# Mutations in a minibinder designed against a MerR-type HTH domain

The starting design was a 73-residue minibinder with an N-terminal loop and three helices, set against an HTH MerR-type domain-containing protein from Bacillales.

Target sequence: MLYTVKEMAKFANVTIKTLHHYHKIGLLYPYKVSEAGYRLYGMKELERLQQILFYRELDFPLKEIKNYWMVGLTEYPSCPGRSS

Starting design: QNKYKFEGHKRVPQIEKLAKEHGGKAADLATRLRGKLDYLADNIRSMSKEEKLRVLNEALSYYKQIVDIFEAQ

The binder's third helix lay along the target's helical surface from Met43 to Leu58 and reached its Phe60. Binder Leu56 and Leu60 rested on target Phe54 and Tyr55, while the binder's loop hydrogen-bonded to target Glu57. All structures and changes in binding described here came from a computational model that scored predicted interfaces, and none was measured.

Each design was made from the current lead, initially the starting design, and compared with it. Mutations always refer to the binder.

## 1. Q14L/Y63D/K64R

In the first helix, Gln14 touched target Phe11. In the third, Tyr63 lay against target Glu47 and Gln50, and Lys64 met Glu47 near the like-charged target Lys44. Predicted affinity decreased sharply, and the starting design was kept. No reliable binding mode emerged. Placing the negative Asp63 beside target Glu47 may have been unfavorable, although the three mutations were not separated.

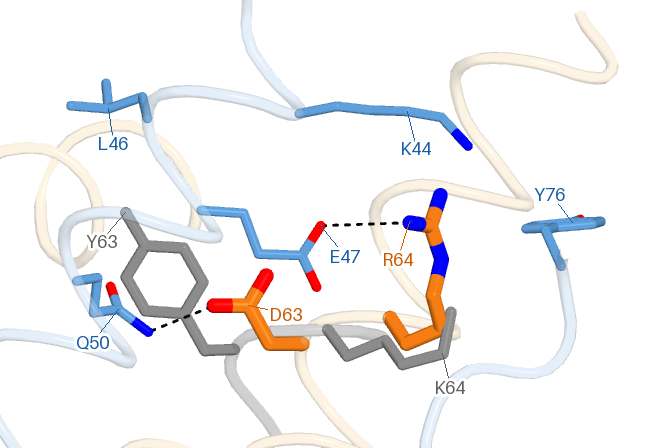
K64R and Y63D near target Lys44, Glu47 and Gln50, with old side chains in gray, new ones in orange and target residues in blue. Each close-up shows one of several predicted models, with close polar atoms joined by dashes; a bond that most other predictions lack is treated as absent in the text.

## 2. E7L/Y63Q

Loop residue Glu7 hydrogen-bonded through its backbone to target Glu57, and Tyr63 covered target Glu47 and Gln50. This design greatly outperformed the start in silico and became the current lead.

Leu7 kept the backbone bond and added packing against Glu57. Gln63 retained both neighbors and hydrogen-bonded to the backbone of Glu47. The binder also shifted: its Lys5 bonded to Glu57 and its Phe6 reached target Ala12 and Leu53, while its Gly8 and Arg11 gave up hydrogen bonds. Removing a negative charge near Glu57 and fitting a slimmer polar side chain at position 63 could both have helped.

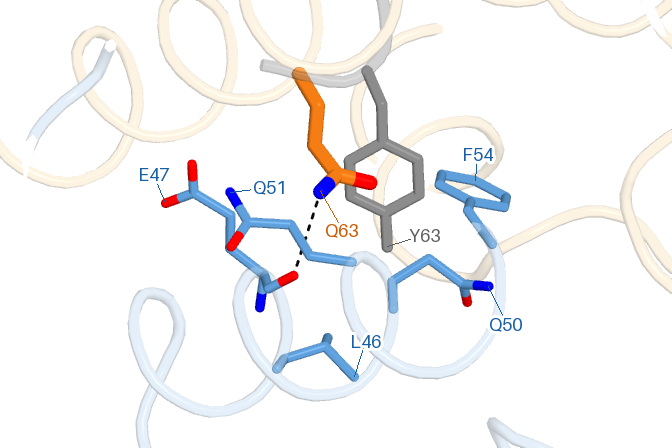
Y63Q beside target Glu47, Gln50 and Phe54.

## 3. L7Q/P13R

Leu7 lay against target Glu57, and Pro13, at the end of the loop, sat on target Gln50 and Phe54. The variant was far inferior by the score and was dropped. Gln7 kept the backbone bond and gained a hydrogen bond to target Asn13, but Arg13 found no stable partner. Binder Lys5 and Phe6 lost their recently acquired contacts, suggesting that the loop's arrangement depended on leucine packing, proline rigidity or both.

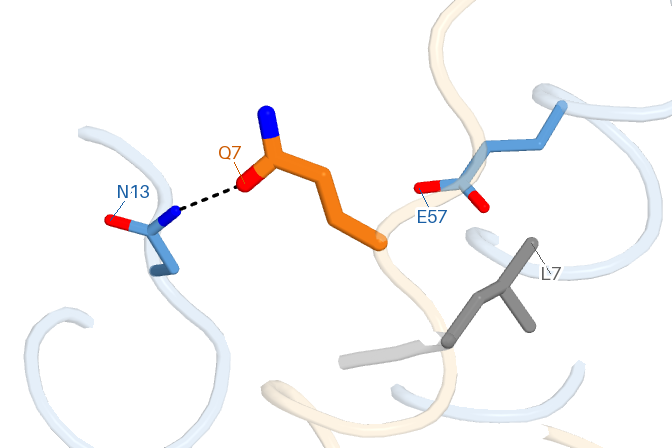
L7Q near target Asn13 and Glu57, with the old binder superposed on the new pose.

## 4. K52L/Q63H

Lys52, in the third helix, only grazed target Leu58 and Phe60, whereas Gln63 bonded to the backbone of target Glu47. A large decrease in predicted affinity followed, leaving the lead unchanged. The model could not place the variant with confidence. Histidine's rigid ring may have been unable to reproduce the glutamine's bond, though Leu52 could also have contributed.

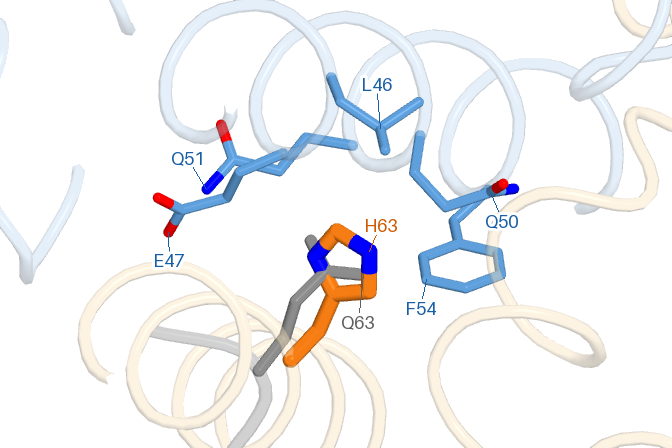
Q63H near target Glu47 and Gln50, with the variant superposed on the earlier pose.

## 5. K5R/R11L/L18I

In the loop, Lys5 made a backbone bond to target Glu57 and Arg11 bonded to target Asn13. First-helix Leu18 touched target Met43. The design underperformed badly in silico and was discarded. Ile18 still met Met43, and Leu11 settled among target Phe11, Ala12, Leu46, Leu49 and Gln50. However, binder residues 5, 6 and 7 all lost their backbone bonds to Glu57, which the new hydrophobic packing apparently could not offset.

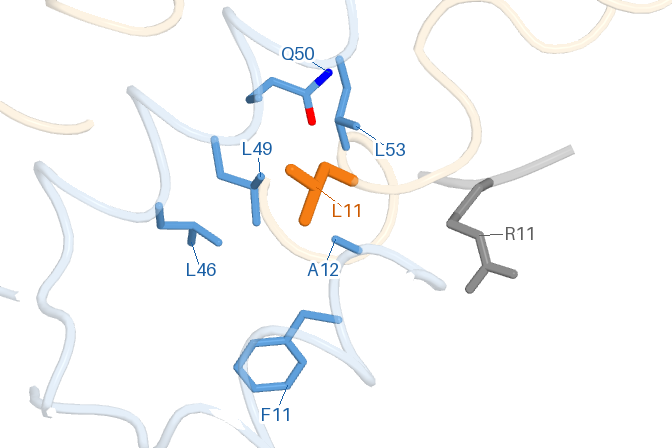
R11L among target Phe11, Leu46 and Leu49, with the old binder superposed on the new pose.

## 6. F6L/Q14K

Loop residue Phe6 spanned target Ala12, Gln50, Leu53, Phe54 and Glu57, while Gln14 touched target Phe11 and Leu46. Predicted affinity was essentially unchanged, so the lead was retained. Leu6 lost Ala12 and Gln50 but kept the other contacts, including the backbone bond to Glu57. Lys14 preserved its packing and added a backbone bond to Gln50. Either both mutations were tolerated or their effects canceled.

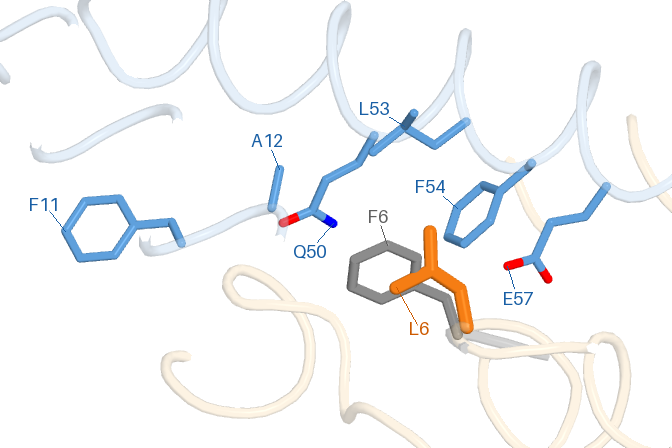
F6L beside target Leu53, Phe54 and Glu57.

## 7. P13R/Q14P/Q63Y

Pro13 rested on target Gln50 and Phe54, Gln14 on target Phe11 and Leu46, and Gln63 bonded to target Glu47. By the score, this combination was much inferior, and it was set aside. Arg13 again lacked a steady contact, Pro14 kept only Phe11, and Tyr63 packed without the hydrogen bond. The binder shifted, giving its Arg11 a salt bridge to target Glu57 but costing Lys5 and Phe6 contacts. Moving the proline probably reshaped the loop.

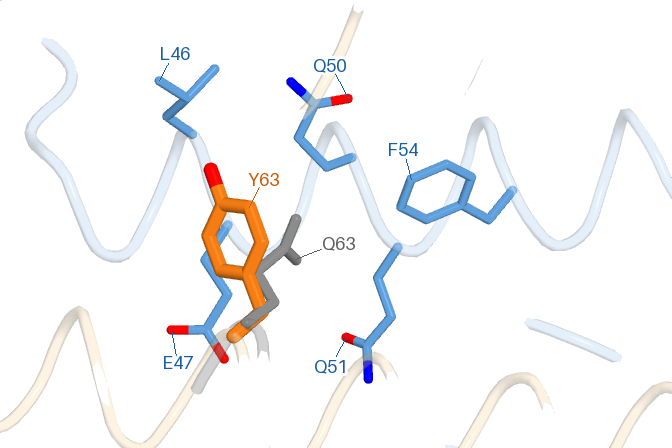
Q63Y beside target Glu47, Gln50 and Phe54.

## 8. F6I/P13A/K49E

Phe6 and Pro13 both touched target Gln50 and Phe54. Third-helix Lys49 lay on target Phe60 and formed a salt bridge with target Glu64. Predicted affinity decreased steeply, and the lead stood. Neither Ile6 nor Ala13 held a contact, and binder Lys5 and Leu7 lost their bonds to target Glu57. Glu49 still touched Phe60, but reversing the charge removed the salt bridge. Damage at both sites plausibly contributed.

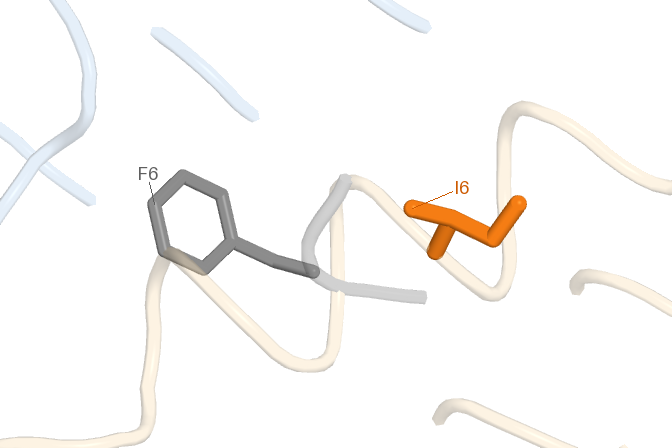
F6I, with the old binder superposed on the new pose and no target residue close enough to draw.

## 9. Y39F/K49R/Q63Y

Second-helix Tyr39 had no consistent target contact, Lys49 paired with target Glu64, and Gln63 bonded to target Glu47. The variant substantially underperformed the current lead in silico and was not kept. Its placement was uncertain. Because the first two mutations were conservative, the return of bulky Tyr63 was a reasonable but unproven suspect.

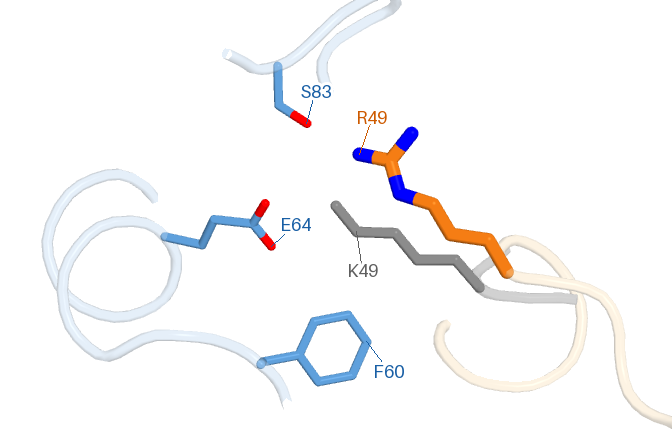
K49R near target Phe60 and Glu64, with the variant superposed on the earlier pose.

## 10. L56V/L60F/E71D

Along the third helix, Leu56 touched target Phe54, Tyr55 and Leu58; Leu60 touched target Gln51, Phe54 and Tyr55; and Glu71 met target Lys44. Predicted affinity decreased, and the mutations were not adopted. The shorter Val56 reached only Leu58, the new phenylalanine gained no partners, and Asp71 merely brushed target Met43 and Lys44. Binder Leu53 also lost Tyr55. Looser packing over the target's aromatic rings was a likely cause.

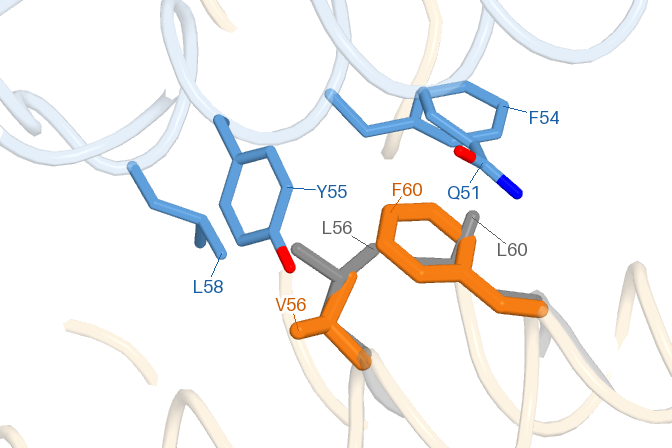
L60F and L56V against target Phe54, Tyr55 and Leu58.

## 11. Q14N/L37N

Gln14 contacted target Phe11 and Leu46, and second-helix Leu37 contacted target Phe54. The design proved far inferior by the score, so the lead remained. No dependable complex was predicted. Asparagine is short, polar and a poor helix former, so it may have weakened both the helices and their packing against these hydrophobic residues.

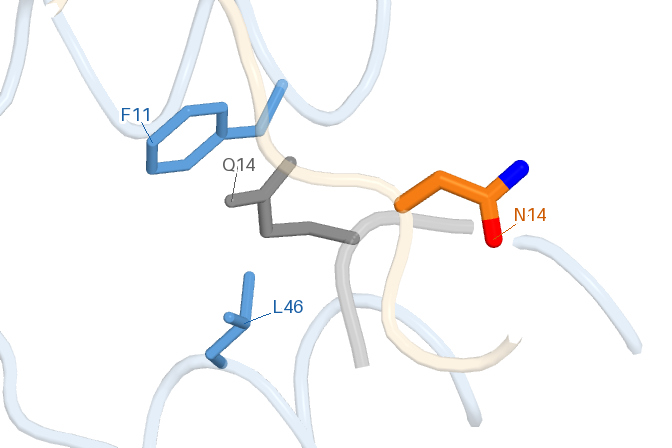
Q14N near target Phe11 and Leu46, with the variant superposed on the earlier pose.

## 12. R11L/V67F/F70K

Arg11 bonded to target Asn13. Late in the third helix, Val67 touched target Met43 and Glu47, and Phe70 also touched Met43. Predicted affinity decreased greatly, and the variant was abandoned. Without a trustworthy pose, the cause remained open. Crowding by Phe67, a charged Lys70 beside Met43 and loss of the arginine's bond were all possible.

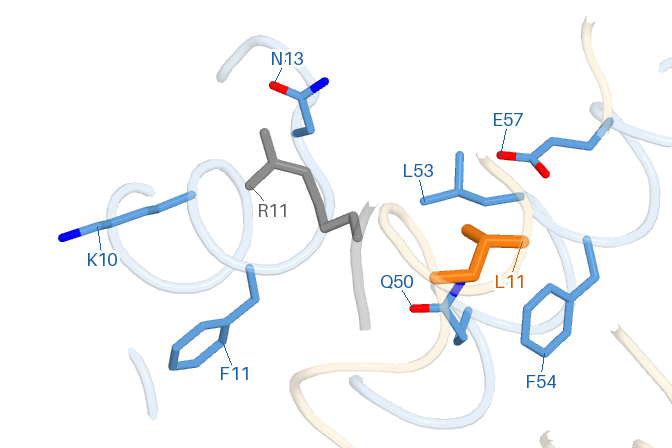
R11L near target Phe11, Asn13 and Gln50, with the variant superposed on the earlier pose.

## 13. L18A/Q63M/K64Y

Leu18 rested on target Met43, Gln63 bonded to target Glu47, and Lys64 lightly touched target Glu47 and Glu75. In silico, the design underperformed by a wide margin and was not carried forward. The model gave no convincing placement. Methionine lacks glutamine's hydrogen-bond donor, alanine offers little packing and tyrosine has no positive charge, any of which could have mattered.

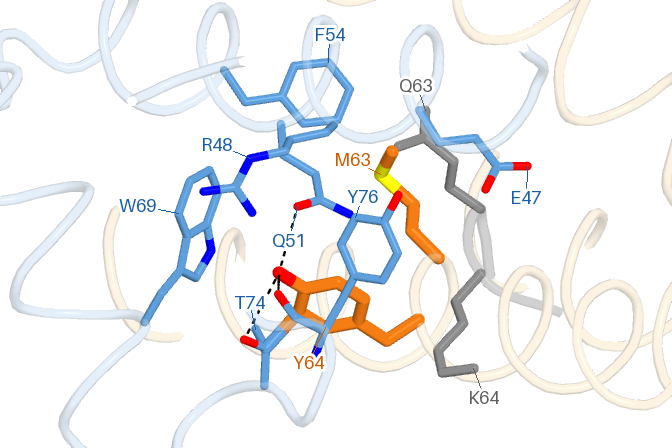
K64Y and Q63M near target Glu47, Gln51 and Tyr76.

## 14. L18F/Q63R

Leu18 contacted target Met43, while Gln63 fitted against target Glu47 and Gln50. This pair was markedly inferior by the score, and the lead was kept. The binding mode was again unresolved. Although arginine could in principle pair with Glu47, both replacements were larger and may have crowded the interface.

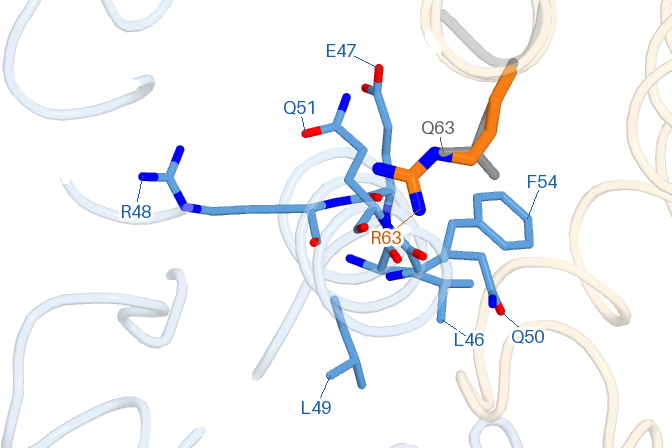
Q63R near target Glu47, Arg48 and Gln50, with the variant superposed on the earlier pose.

## 15. Q14K/L18M/K64R

Gln14 lay on target Phe11 and Leu46, Leu18 on target Met43, and Lys64 made only glancing contact with target Glu47 and Glu75. Predicted affinity increased, and this design became the current lead.

Lys14 and Met18 kept the same partners, while Arg64 packed against Glu47 and formed a salt bridge with it. That bridge was the most evident explanation, although no variant isolated it. K64R had also appeared in design 1, so its benefit, if any, depended on the accompanying residues.

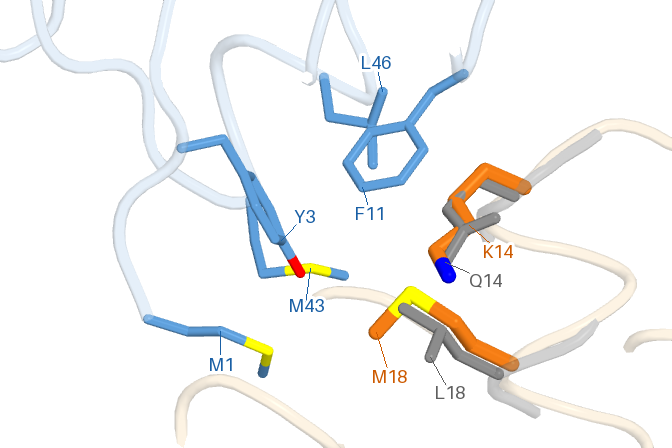
Q14K and L18M beside target Phe11, Met43 and Leu46.

## 16. L33M/N57F

Second-helix Leu33 had no lasting target contact, and third-helix Asn57 skimmed target Tyr55 and Leu73. The design performed comparably in silico and did not replace the lead. Met33 remained out of contact, Phe57 packed on target Tyr55 and Tyr76, and binder Leu7 gained target Phe54. The contacts did not explain why this extra packing brought no gain.

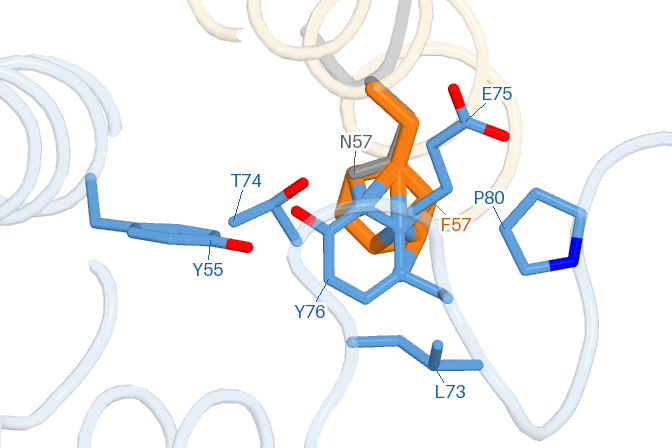
N57F near target Tyr55, Leu73 and Tyr76.

## 17. I44K/N57F

Second-helix Ile44 touched target Leu58, and Asn57 lay at the fringe of target Tyr55 and Leu73. Predicted affinity stayed about level, and the lead was retained. The new lysine kept the Leu58 contact and bonded to the backbone of target Glu57. Phe57 now rested on Leu73, and its changing partners suggested that it had no well-defined pocket.

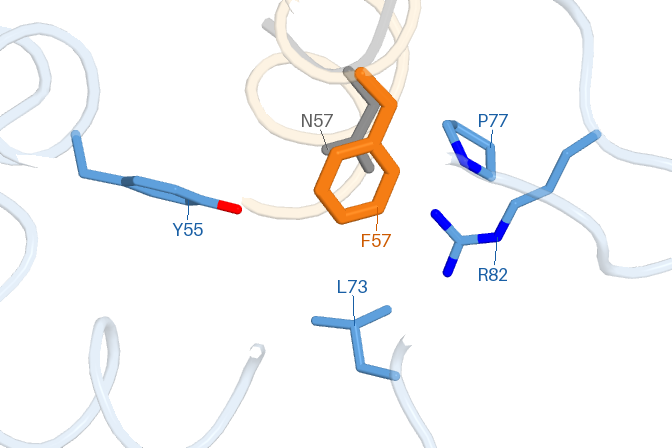
N57F near target Tyr55, Leu73 and Pro77.

## The final design and what the target wants

Design 15 was the best overall, carrying E7L/Q14K/L18M/Y63Q/K64R. It was far superior to the start by the score, and its interface was predicted with confidence.

Final design: QNKYKFLGHKRVPKIEKMAKEHGGKAADLATRLRGKLDYLADNIRSMSKEEKLRVLNEALSYQRQIVDIFEAQ

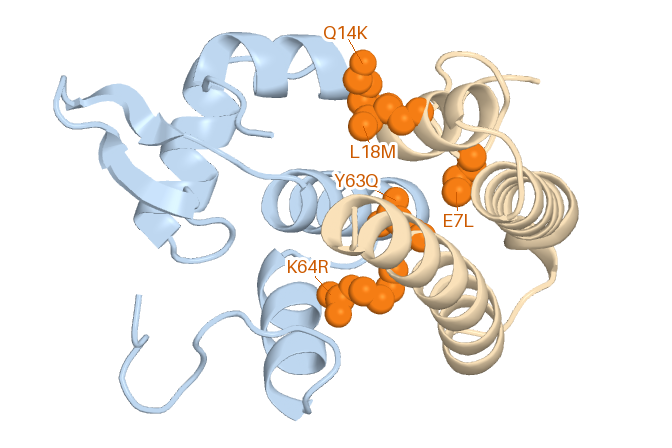
The final complex, with the target in pale blue, the binder in pale orange and side chains that differ from the start as orange spheres.

The predictions favored hydrophobic cover over target Phe54, Tyr55 and Leu58, supplied by binder Leu37, Leu53, Leu56 and Leu60. Binder Met18, Val67 and Phe70 likewise covered target Met43. They also favored a loop whose residues 5 to 7 made backbone bonds to target Glu57, with phenylalanine or leucine at position 6, leucine at 7 and proline at 13.

At target Glu47, the preferred pairing was a neutral hydrogen-bonding glutamine at binder position 63 and an arginine at 64. Binder Lys49 suited target Glu64, and a long polar side chain such as glutamine or lysine suited position 14. Positions 33, 44 and 57 appeared tolerant of the mutations tried.

The predictions argued against replacing binder Gln63 or Pro13, pulling the loop from target Glu57, reversing the charge at position 49, and putting short or polar side chains over target Phe54. Because every design combined mutations, these preferences for individual positions remained inferences.